Interviewer: The target is a bacterial lipocalin-like domain-containing protein: MATYYPLAAGNEWQYKQKDGSTYVNKVTAANGNEYQMHNSAANTSSTMKLEGQKYIMDALEAGNFQQWLGNDLNNGDSWEIKFKANGLDCILIMTVKDTNTTKEVEGKTYNNVLFIEAENKIVMNGTIMPLNFFTQYYYADGVGLVLTTSSAGDIHALVSYKLI

The starting antibody Fv, with every chain numbered sequentially, is: VH: QITLKESGPTLVKPTQTLTLTCTFSGFSLIIIENFISWIRQPPGKALEWLALILPNNKTYNNPSLKSRLTVTKDTSKNQVVLTMTNMDPVDTATYYCARNSDFQPLKYWGQGTLVTVSS VL: DIQMTQSPSSLSTSVGDRVTITCRASQGIDKGLAWYQQKPGKAPKLLIYEASTLASGVASRFSGSGSGTDFTFTISSLQPEDVATYFCQQNDEAHSTFGQGTKLEIK

The two are predicted to dock like this:
Amino acid sequence: MATYYPLAAGNEWQYKQKDGSTYVNKVTAANGNEYQMHNSAANTSSTMKLEGQKYIMDALEAGNFQQWLGNDLNNGDSWEIKFKANGLDCILIMTVKDTNTTKEVEGKTYNNVLFIEAENKIVMNGTIMPLNFFTQYYYADGVGLVLTTSSAGDIHALVSYKLI
Amino acid sequence: QITLKESGPTLVKPTQTLTLTCTFSGFSLIIIENFISWIRQPPGKALEWLALILPNNKTYNNPSLKSRLTVTKDTSKNQVVLTMTNMDPVDTATYYCARNSDFQPLKYWGQGTLVTVSS
Amino acid sequence: DIQMTQSPSSLSTSVGDRVTITCRASQGIDKGLAWYQQKPGKAPKLLIYEASTLASGVASRFSGSGSGTDFTFTISSLQPEDVATYFCQQNDEAHSTFGQGTKLEIK
């Protein structure tokens, strides 16, 4: 069974953005199946729960736990994440595009990569309005998130990581 | 760390066009929360929301000012630009840019820039 | 436009006192309300969002409640550093609006 996001207190991942700046995501605590996650760019924390093979988190909206990821996903699997951002009701439509691809990131080749694409939509006056904005997430088995990209040209590339 | 900084002129003559730039750094892993807002505050008065720009460059402008406001985003420079036409002395205010973080609304604000409109 | 009516406009009280500020929306906004603190010469600081959720890094003496049209902000025990102007913001729609503010001073 794949492990697309290894969770243990002390695990950390360092990412580089398009402008060369870096930040760290870190697992700061663990208690049973609950893990505290910290993002150094935002200096914020959130909770990730591992329930079976599913990763359930409230990082999009505090206290609103929803499935973000899973180790048991198949090509074409799709799910919605609903949350509020800046007064807007938002919907992410997550779609698994490939469960076993290869990705080169910062000079390193990752095999066994899960590729998920998220489509962003908002709700305005009861009507779903597509944003035509897509985010791509690439998870390497045994490593975690190795690359995030967007249709607007954002890039968050893994440059180093530490797994306990 | 997430930071924002407003830049532009501090003195503008009536009828001129104001252009302010918000330069920002630091992003969360979840790119969808990159909502940037412009807000102003006349000296000693309440805050007034001006505009919101979404990650796909869709904008929502304050309806009382919408014909005067243009907001654009340059992702390659991490900049959002506010343009406001036909400035008047009543537009004298401190202008702020602000953004969400971890879906907390307007968690991060720039220091603000005072724009004075006088002849 | 959703109008936000905040009261009182000013308040003078003593260290250790409980402080209550209210905000009323002209139409229902569910829990789409935030509270900010602003000290002179500084940008506003987010304290409370979604009516009652404490923002990260904010002291626990601050709290909020309400839904729909009527909202309350509370400081359980006023501290000297809490002297500021406080305001609410509706953010239930893209066109957000702010209350007029409440200036809080110590006697």

Designer: All structures and outcomes here are a model's predictions, plausible but unverified by measurement.

Interviewer: Weaker or stronger: the binder with heavy-chain I30F?

Designer: Stronger, by prediction. In CDR-H1, Ile30 rests against target Leu60, whereas phenylalanine reaches target Met57, Ala59 and Trp68, and its backbone hydrogen-bonds to Tyr137. The ring probably covers this hydrophobic patch better. This variant becomes the reference, on which the next is built.

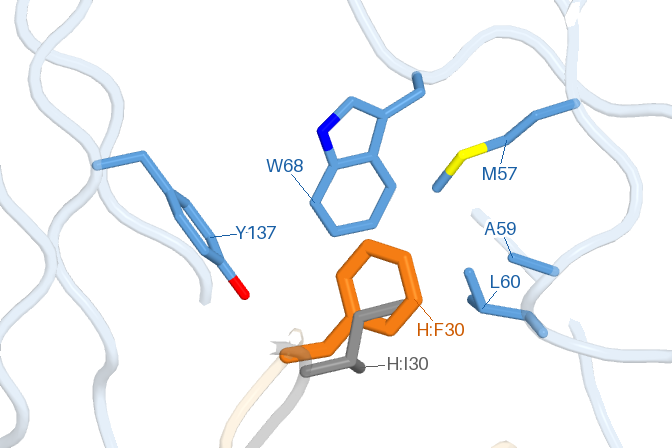
Heavy-chain I30F, old side chain gray and new orange, with target Met57, Ala59, Leu60, Trp68 and Tyr137 in blue. Only one of the repeated predictions is pictured each time, with dashes for its possible hydrogen bonds; the text follows the consensus of the predictions, so the two can differ.

Interviewer: Would a variant with heavy-chain N34R and F103Y beat the reference at binding?

Designer: Most likely, yes. Heavy-chain Asn34 has no steady partner, while arginine forms a salt bridge with target Asp154. In CDR-H3, Tyr103 keeps phenylalanine's contacts with target Ala59 and Leu60. The bridge is a plausible cause, but neither substitution is isolated. Both carry forward.

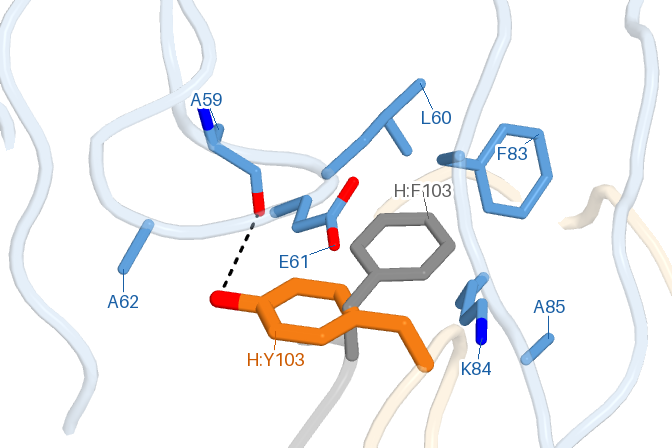
Heavy-chain F103Y beside target Ala59, Leu60 and Phe83.

Interviewer: With heavy-chain F27L, would the complex be more or less stable?

Designer: Less stable, in the model. Phenylalanine touches target Gln17, Tyr23, Asn39, Ala41, Ala42 and His156. Leucine meets target Asp154 and His156, with a backbone hydrogen bond to Gln17, and apparently cannot replace that broad coverage. The reference stays.

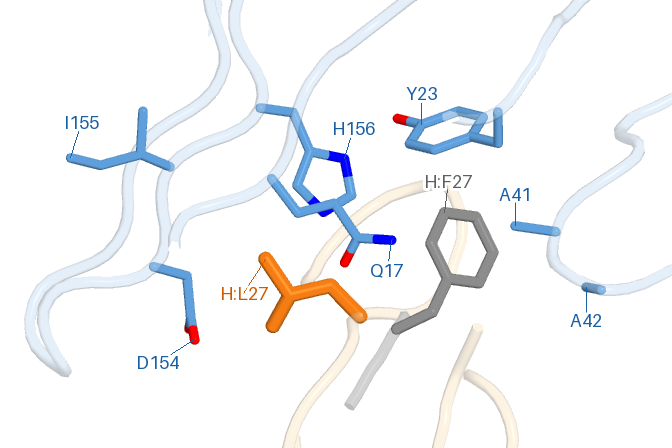
Heavy-chain F27L among target Gln17, Tyr23, Asp154 and His156.

Interviewer: Is heavy-chain I32N with D102F and P105Q a gain, a loss or neutral?

Designer: A predicted loss. Heavy-chain Asn32 keeps target Phe83 but gives up Leu92 and a backbone hydrogen bond to Asn120. Heavy-chain Phe102 trades a faint touch on target Ala85 for Thr44 and Ala59, and heavy-chain Gln105 loses proline's brush with target Asn86. The binder also shifts, so blame is hard to assign. None is kept.

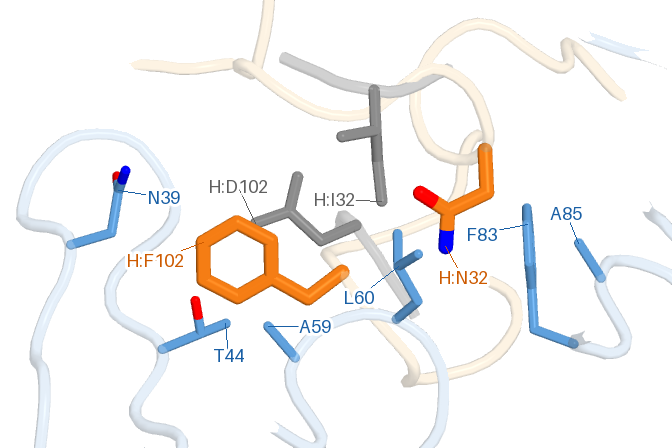
Heavy-chain I32N and D102F near target Thr44, Ala59 and Phe83, with the old binder overlaid on the new pose.

Interviewer: Do heavy-chain S28F and L29T cost us any binding?

Designer: Yes, binding is expected to fall. Either residue at heavy-chain 28 only grazes target His156, so the ring adds little, and threonine loosens leucine's contact with target Asn39. Heavy-chain Ile32 also loses its backbone bond to target Asn120. Both substitutions are dropped.

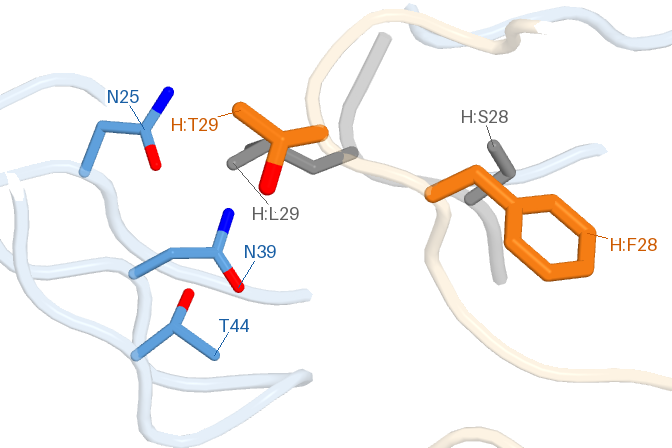
Heavy-chain S28F and L29T with target Asn25, Asn39 and Thr44.

Interviewer: Is the binder weaker or stronger with heavy-chain R34D?

Designer: Much weaker, as modelled. The salt bridge to target Asp154 disappears, and aspartate finds no lasting partner, perhaps because the two acids repel. CDR-H2 also loses contacts with target Leu131. The reference keeps arginine.

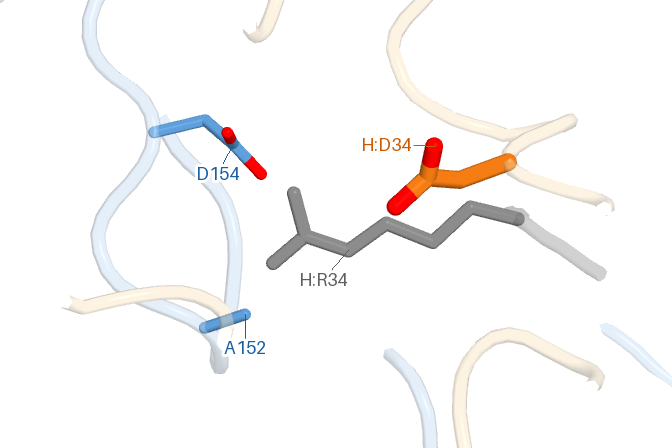
Heavy-chain R34D beside target Ala152 and Asp154.

Interviewer: If built, would the heavy-chain Y60L variant outbind the reference?

Designer: Probably not; they are predicted to be even. Leucine keeps tyrosine's contact with target Met124 and adds Leu88, so this greasy patch seems to accept either side chain. Tyrosine stays.

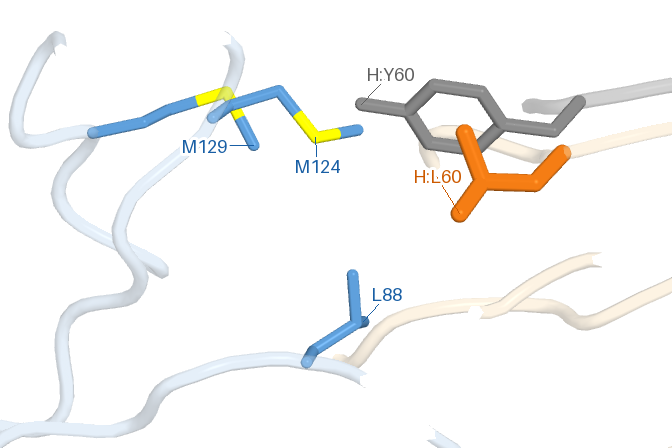
Heavy-chain Y60L with target Leu88, Met124 and Met129.

Interviewer: Would heavy-chain I31A make the complex more or less stable?

Designer: More stable, by prediction. Isoleucine touches target Phe133, Thr148, Asp154 and His156, with a backbone bond to Thr135; alanine touches just Asn120 and Phe133. But the binder resettles, bringing heavy-chain Ile32, Arg34 and Leu52 against target Ala85, Ala152 and Asn86, respectively, while heavy-chain Phe30 leaves target Met57 and Ala59. The smaller side chain may permit a better overall fit. This is the new reference.

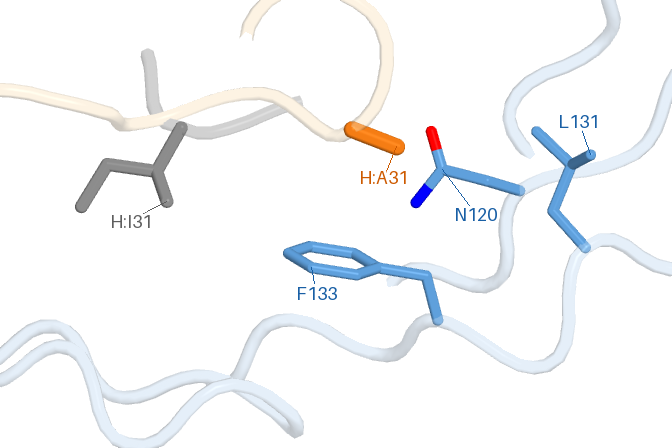
Heavy-chain I31A near target Asn120, Leu131 and Phe133, with the old binder overlaid on the new pose.

Interviewer: How would you label light-chain A94L: gain, loss or neutral?

Designer: A large predicted loss. In CDR-L3, Ala94 touches target Leu88 and shares a backbone hydrogen bond with Asn86. Leucine keeps target Leu88 and adds Met124, but the bond goes, as do heavy-chain contacts with target Phe83, Asn86 and Leu88. Its bulk probably disturbs the fit around this loop, and alanine stays.

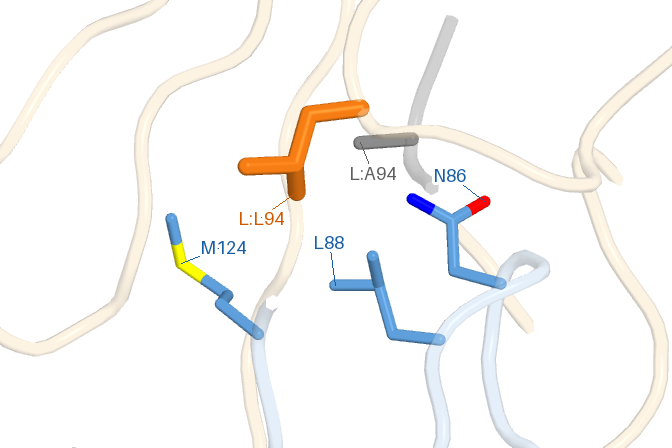
Light-chain A94L beside target Asn86, Leu88 and Met124.

Interviewer: Is there a binding cost to heavy-chain F27R, R34F and Y108E together?

Designer: No, predicted binding improves. Heavy-chain residue 27 leaves target Tyr23, Ala41 and His156 to lie along Gly153 and Asp154 and hydrogen-bond to the Ala152 backbone, despite the positive Lys18 nearby. Heavy-chain Phe34 forfeits the salt bridge but keeps target Phe133 and Ala152. Heavy-chain Glu108 loses tyrosine's marginal contact with target Ala42, while heavy-chain Leu29 gains target Thr148, Thr149 and Asp154. All three substitutions carry forward, their contributions unresolved.

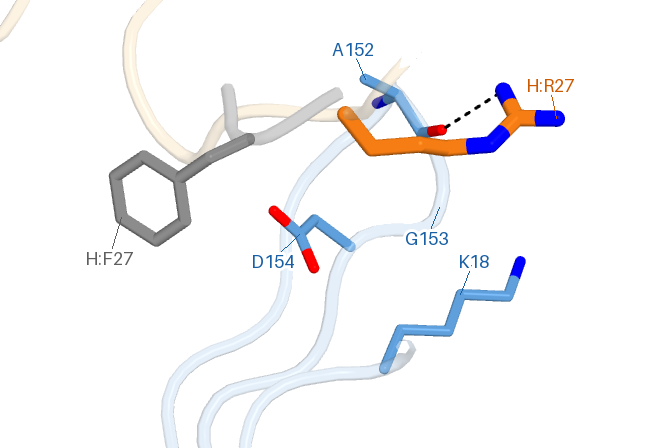
Heavy-chain F27R near target Lys18, Ala152, Gly153 and Asp154, with the old binder overlaid on the new pose.

Interviewer: Weaker or stronger with heavy-chain Y60L and N100T?

Designer: Far weaker, in the model. Leucine keeps target Leu88 and adds Met124, and threonine, like asparagine, hydrogen-bonds to target Asn86. Those contacts don't explain the drop, though heavy-chain Leu29 loses target Thr149 and Asp154. Y60L alone is neutral in an earlier reference, which casts suspicion on N100T without proving it. Neither is kept.

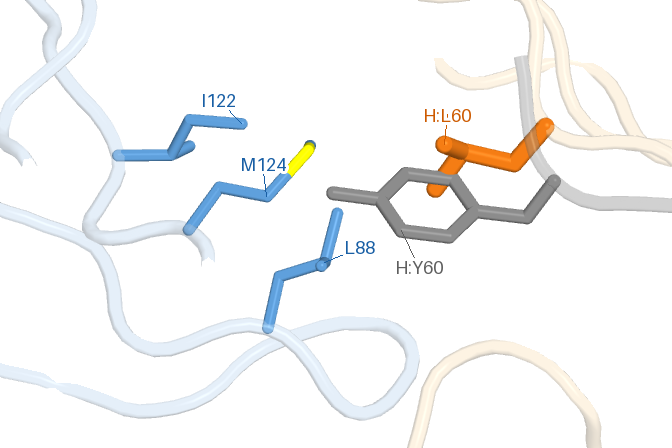
Heavy-chain Y60L with target Leu88, Ile122 and Met124.

Interviewer: Would heavy-chain R27F, N56Q and N100S together beat the reference?

Designer: Probably not; they are predicted to fall far short. Phenylalanine lies against target Lys18, Gly153 and Asp154 but lacks arginine's bond to Ala152. Glutamine loses asparagine's bond to the target Pro130 backbone and only skims Leu131 and Asn132. Serine still bonds to target Asn86. The lost backbone bonds may be responsible, and the reference stands.

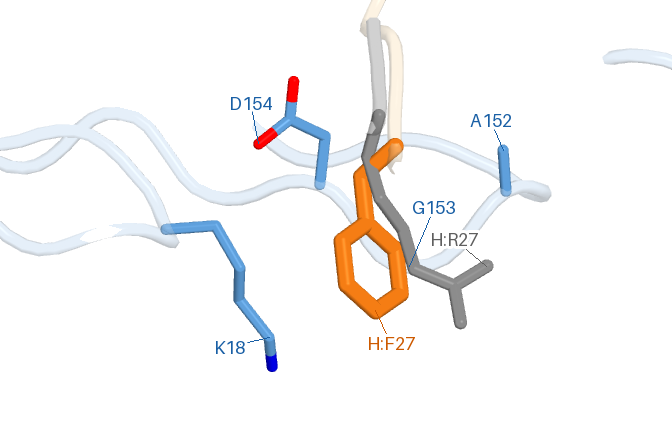
Heavy-chain R27F beside target Lys18, Ala152, Gly153 and Asp154.

Interviewer: If heavy-chain R27Y went in alone, would stability rise or fall?

Designer: It is expected to fall sharply. Tyrosine leaves target residues 152 to 154 for Gln17, Ala41 and His156, bonding to the Ala42 backbone. Heavy-chain Phe30 gains contacts, but heavy-chain Leu29 loses target Thr135, Thr148 and Thr149. Arginine seems to support this arrangement of CDR-H1, and it stays.

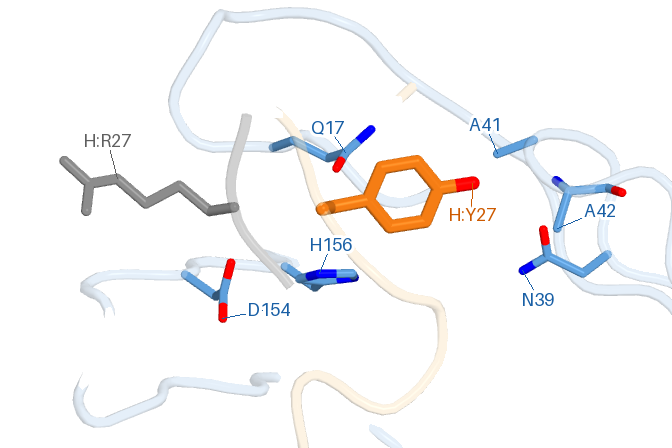
Heavy-chain R27Y near target Gln17, Ala41, Ala42 and His156, with the old binder overlaid on the new pose.

Interviewer: Gain, loss or neutral for heavy-chain N56L?

Designer: A large computed loss. Leucine keeps target Leu131 and adds Asn132, but its side chain cannot hydrogen-bond to the Pro130 backbone. Together with the glutamine variant, this suggests that both polarity and length matter here. Asparagine stays.

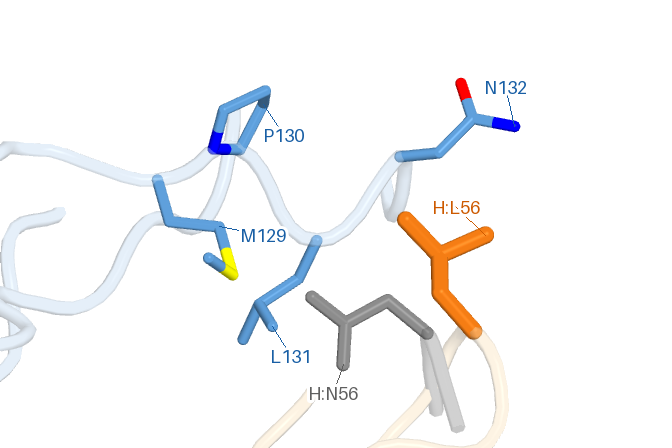
Heavy-chain N56L with target Pro130, Leu131 and Asn132.

Interviewer: Which variant ranks highest overall?

Designer: The one with heavy-chain F27R, I30F, I31A, N34F, F103Y and Y108E relative to the start. It is predicted to bind far better, with a confidently modelled interface: VH: QITLKESGPTLVKPTQTLTLTCTFSGRSLFAIEFFISWIRQPPGKALEWLALILPNNKTYNNPSLKSRLTVTKDTSKNQVVLTMTNMDPVDTATYYCARNSDYQPLKEWGQGTLVTVSS VL: DIQMTQSPSSLSTSVGDRVTITCRASQGIDKGLAWYQQKPGKAPKLLIYEASTLASGVASRFSGSGSGTDFTFTISSLQPEDVATYFCQQNDEAHSTFGQGTKLEIK

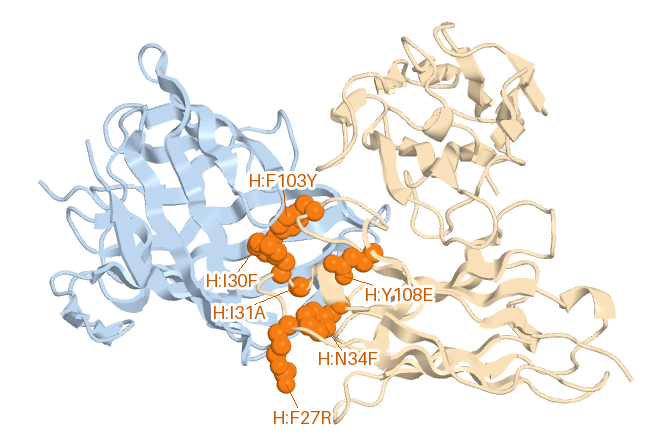
The final complex, target pale blue and binder pale orange, with side chains that differ from the start as orange spheres.

Interviewer: What does this target want from a binder?

Designer: The predictions favor CDR-H1 lying along target residues 148 to 156, through heavy-chain Arg27 and Leu29, with a small heavy-chain Ala31 beside target Phe133. Heavy-chain 34 accepts arginine or, in the final combination, phenylalanine. Heavy-chain Phe30 helps in the early pose but has no clear contact in the final one.

Around target residues 83 to 88, the favored design offers hydrophobic surface from heavy-chain Ile32 and Tyr103, a hydrogen bond from heavy-chain Asn100, and a compact light-chain Ala94. At target Pro130, the backbone appears to want the short amide of heavy-chain Asn56.

The predictions argue against aspartate at heavy-chain 34, bulk at light-chain 94, an aromatic replacement for heavy-chain Arg27, and trading hydrogen bonds to the target's backbone for extra hydrophobic contact.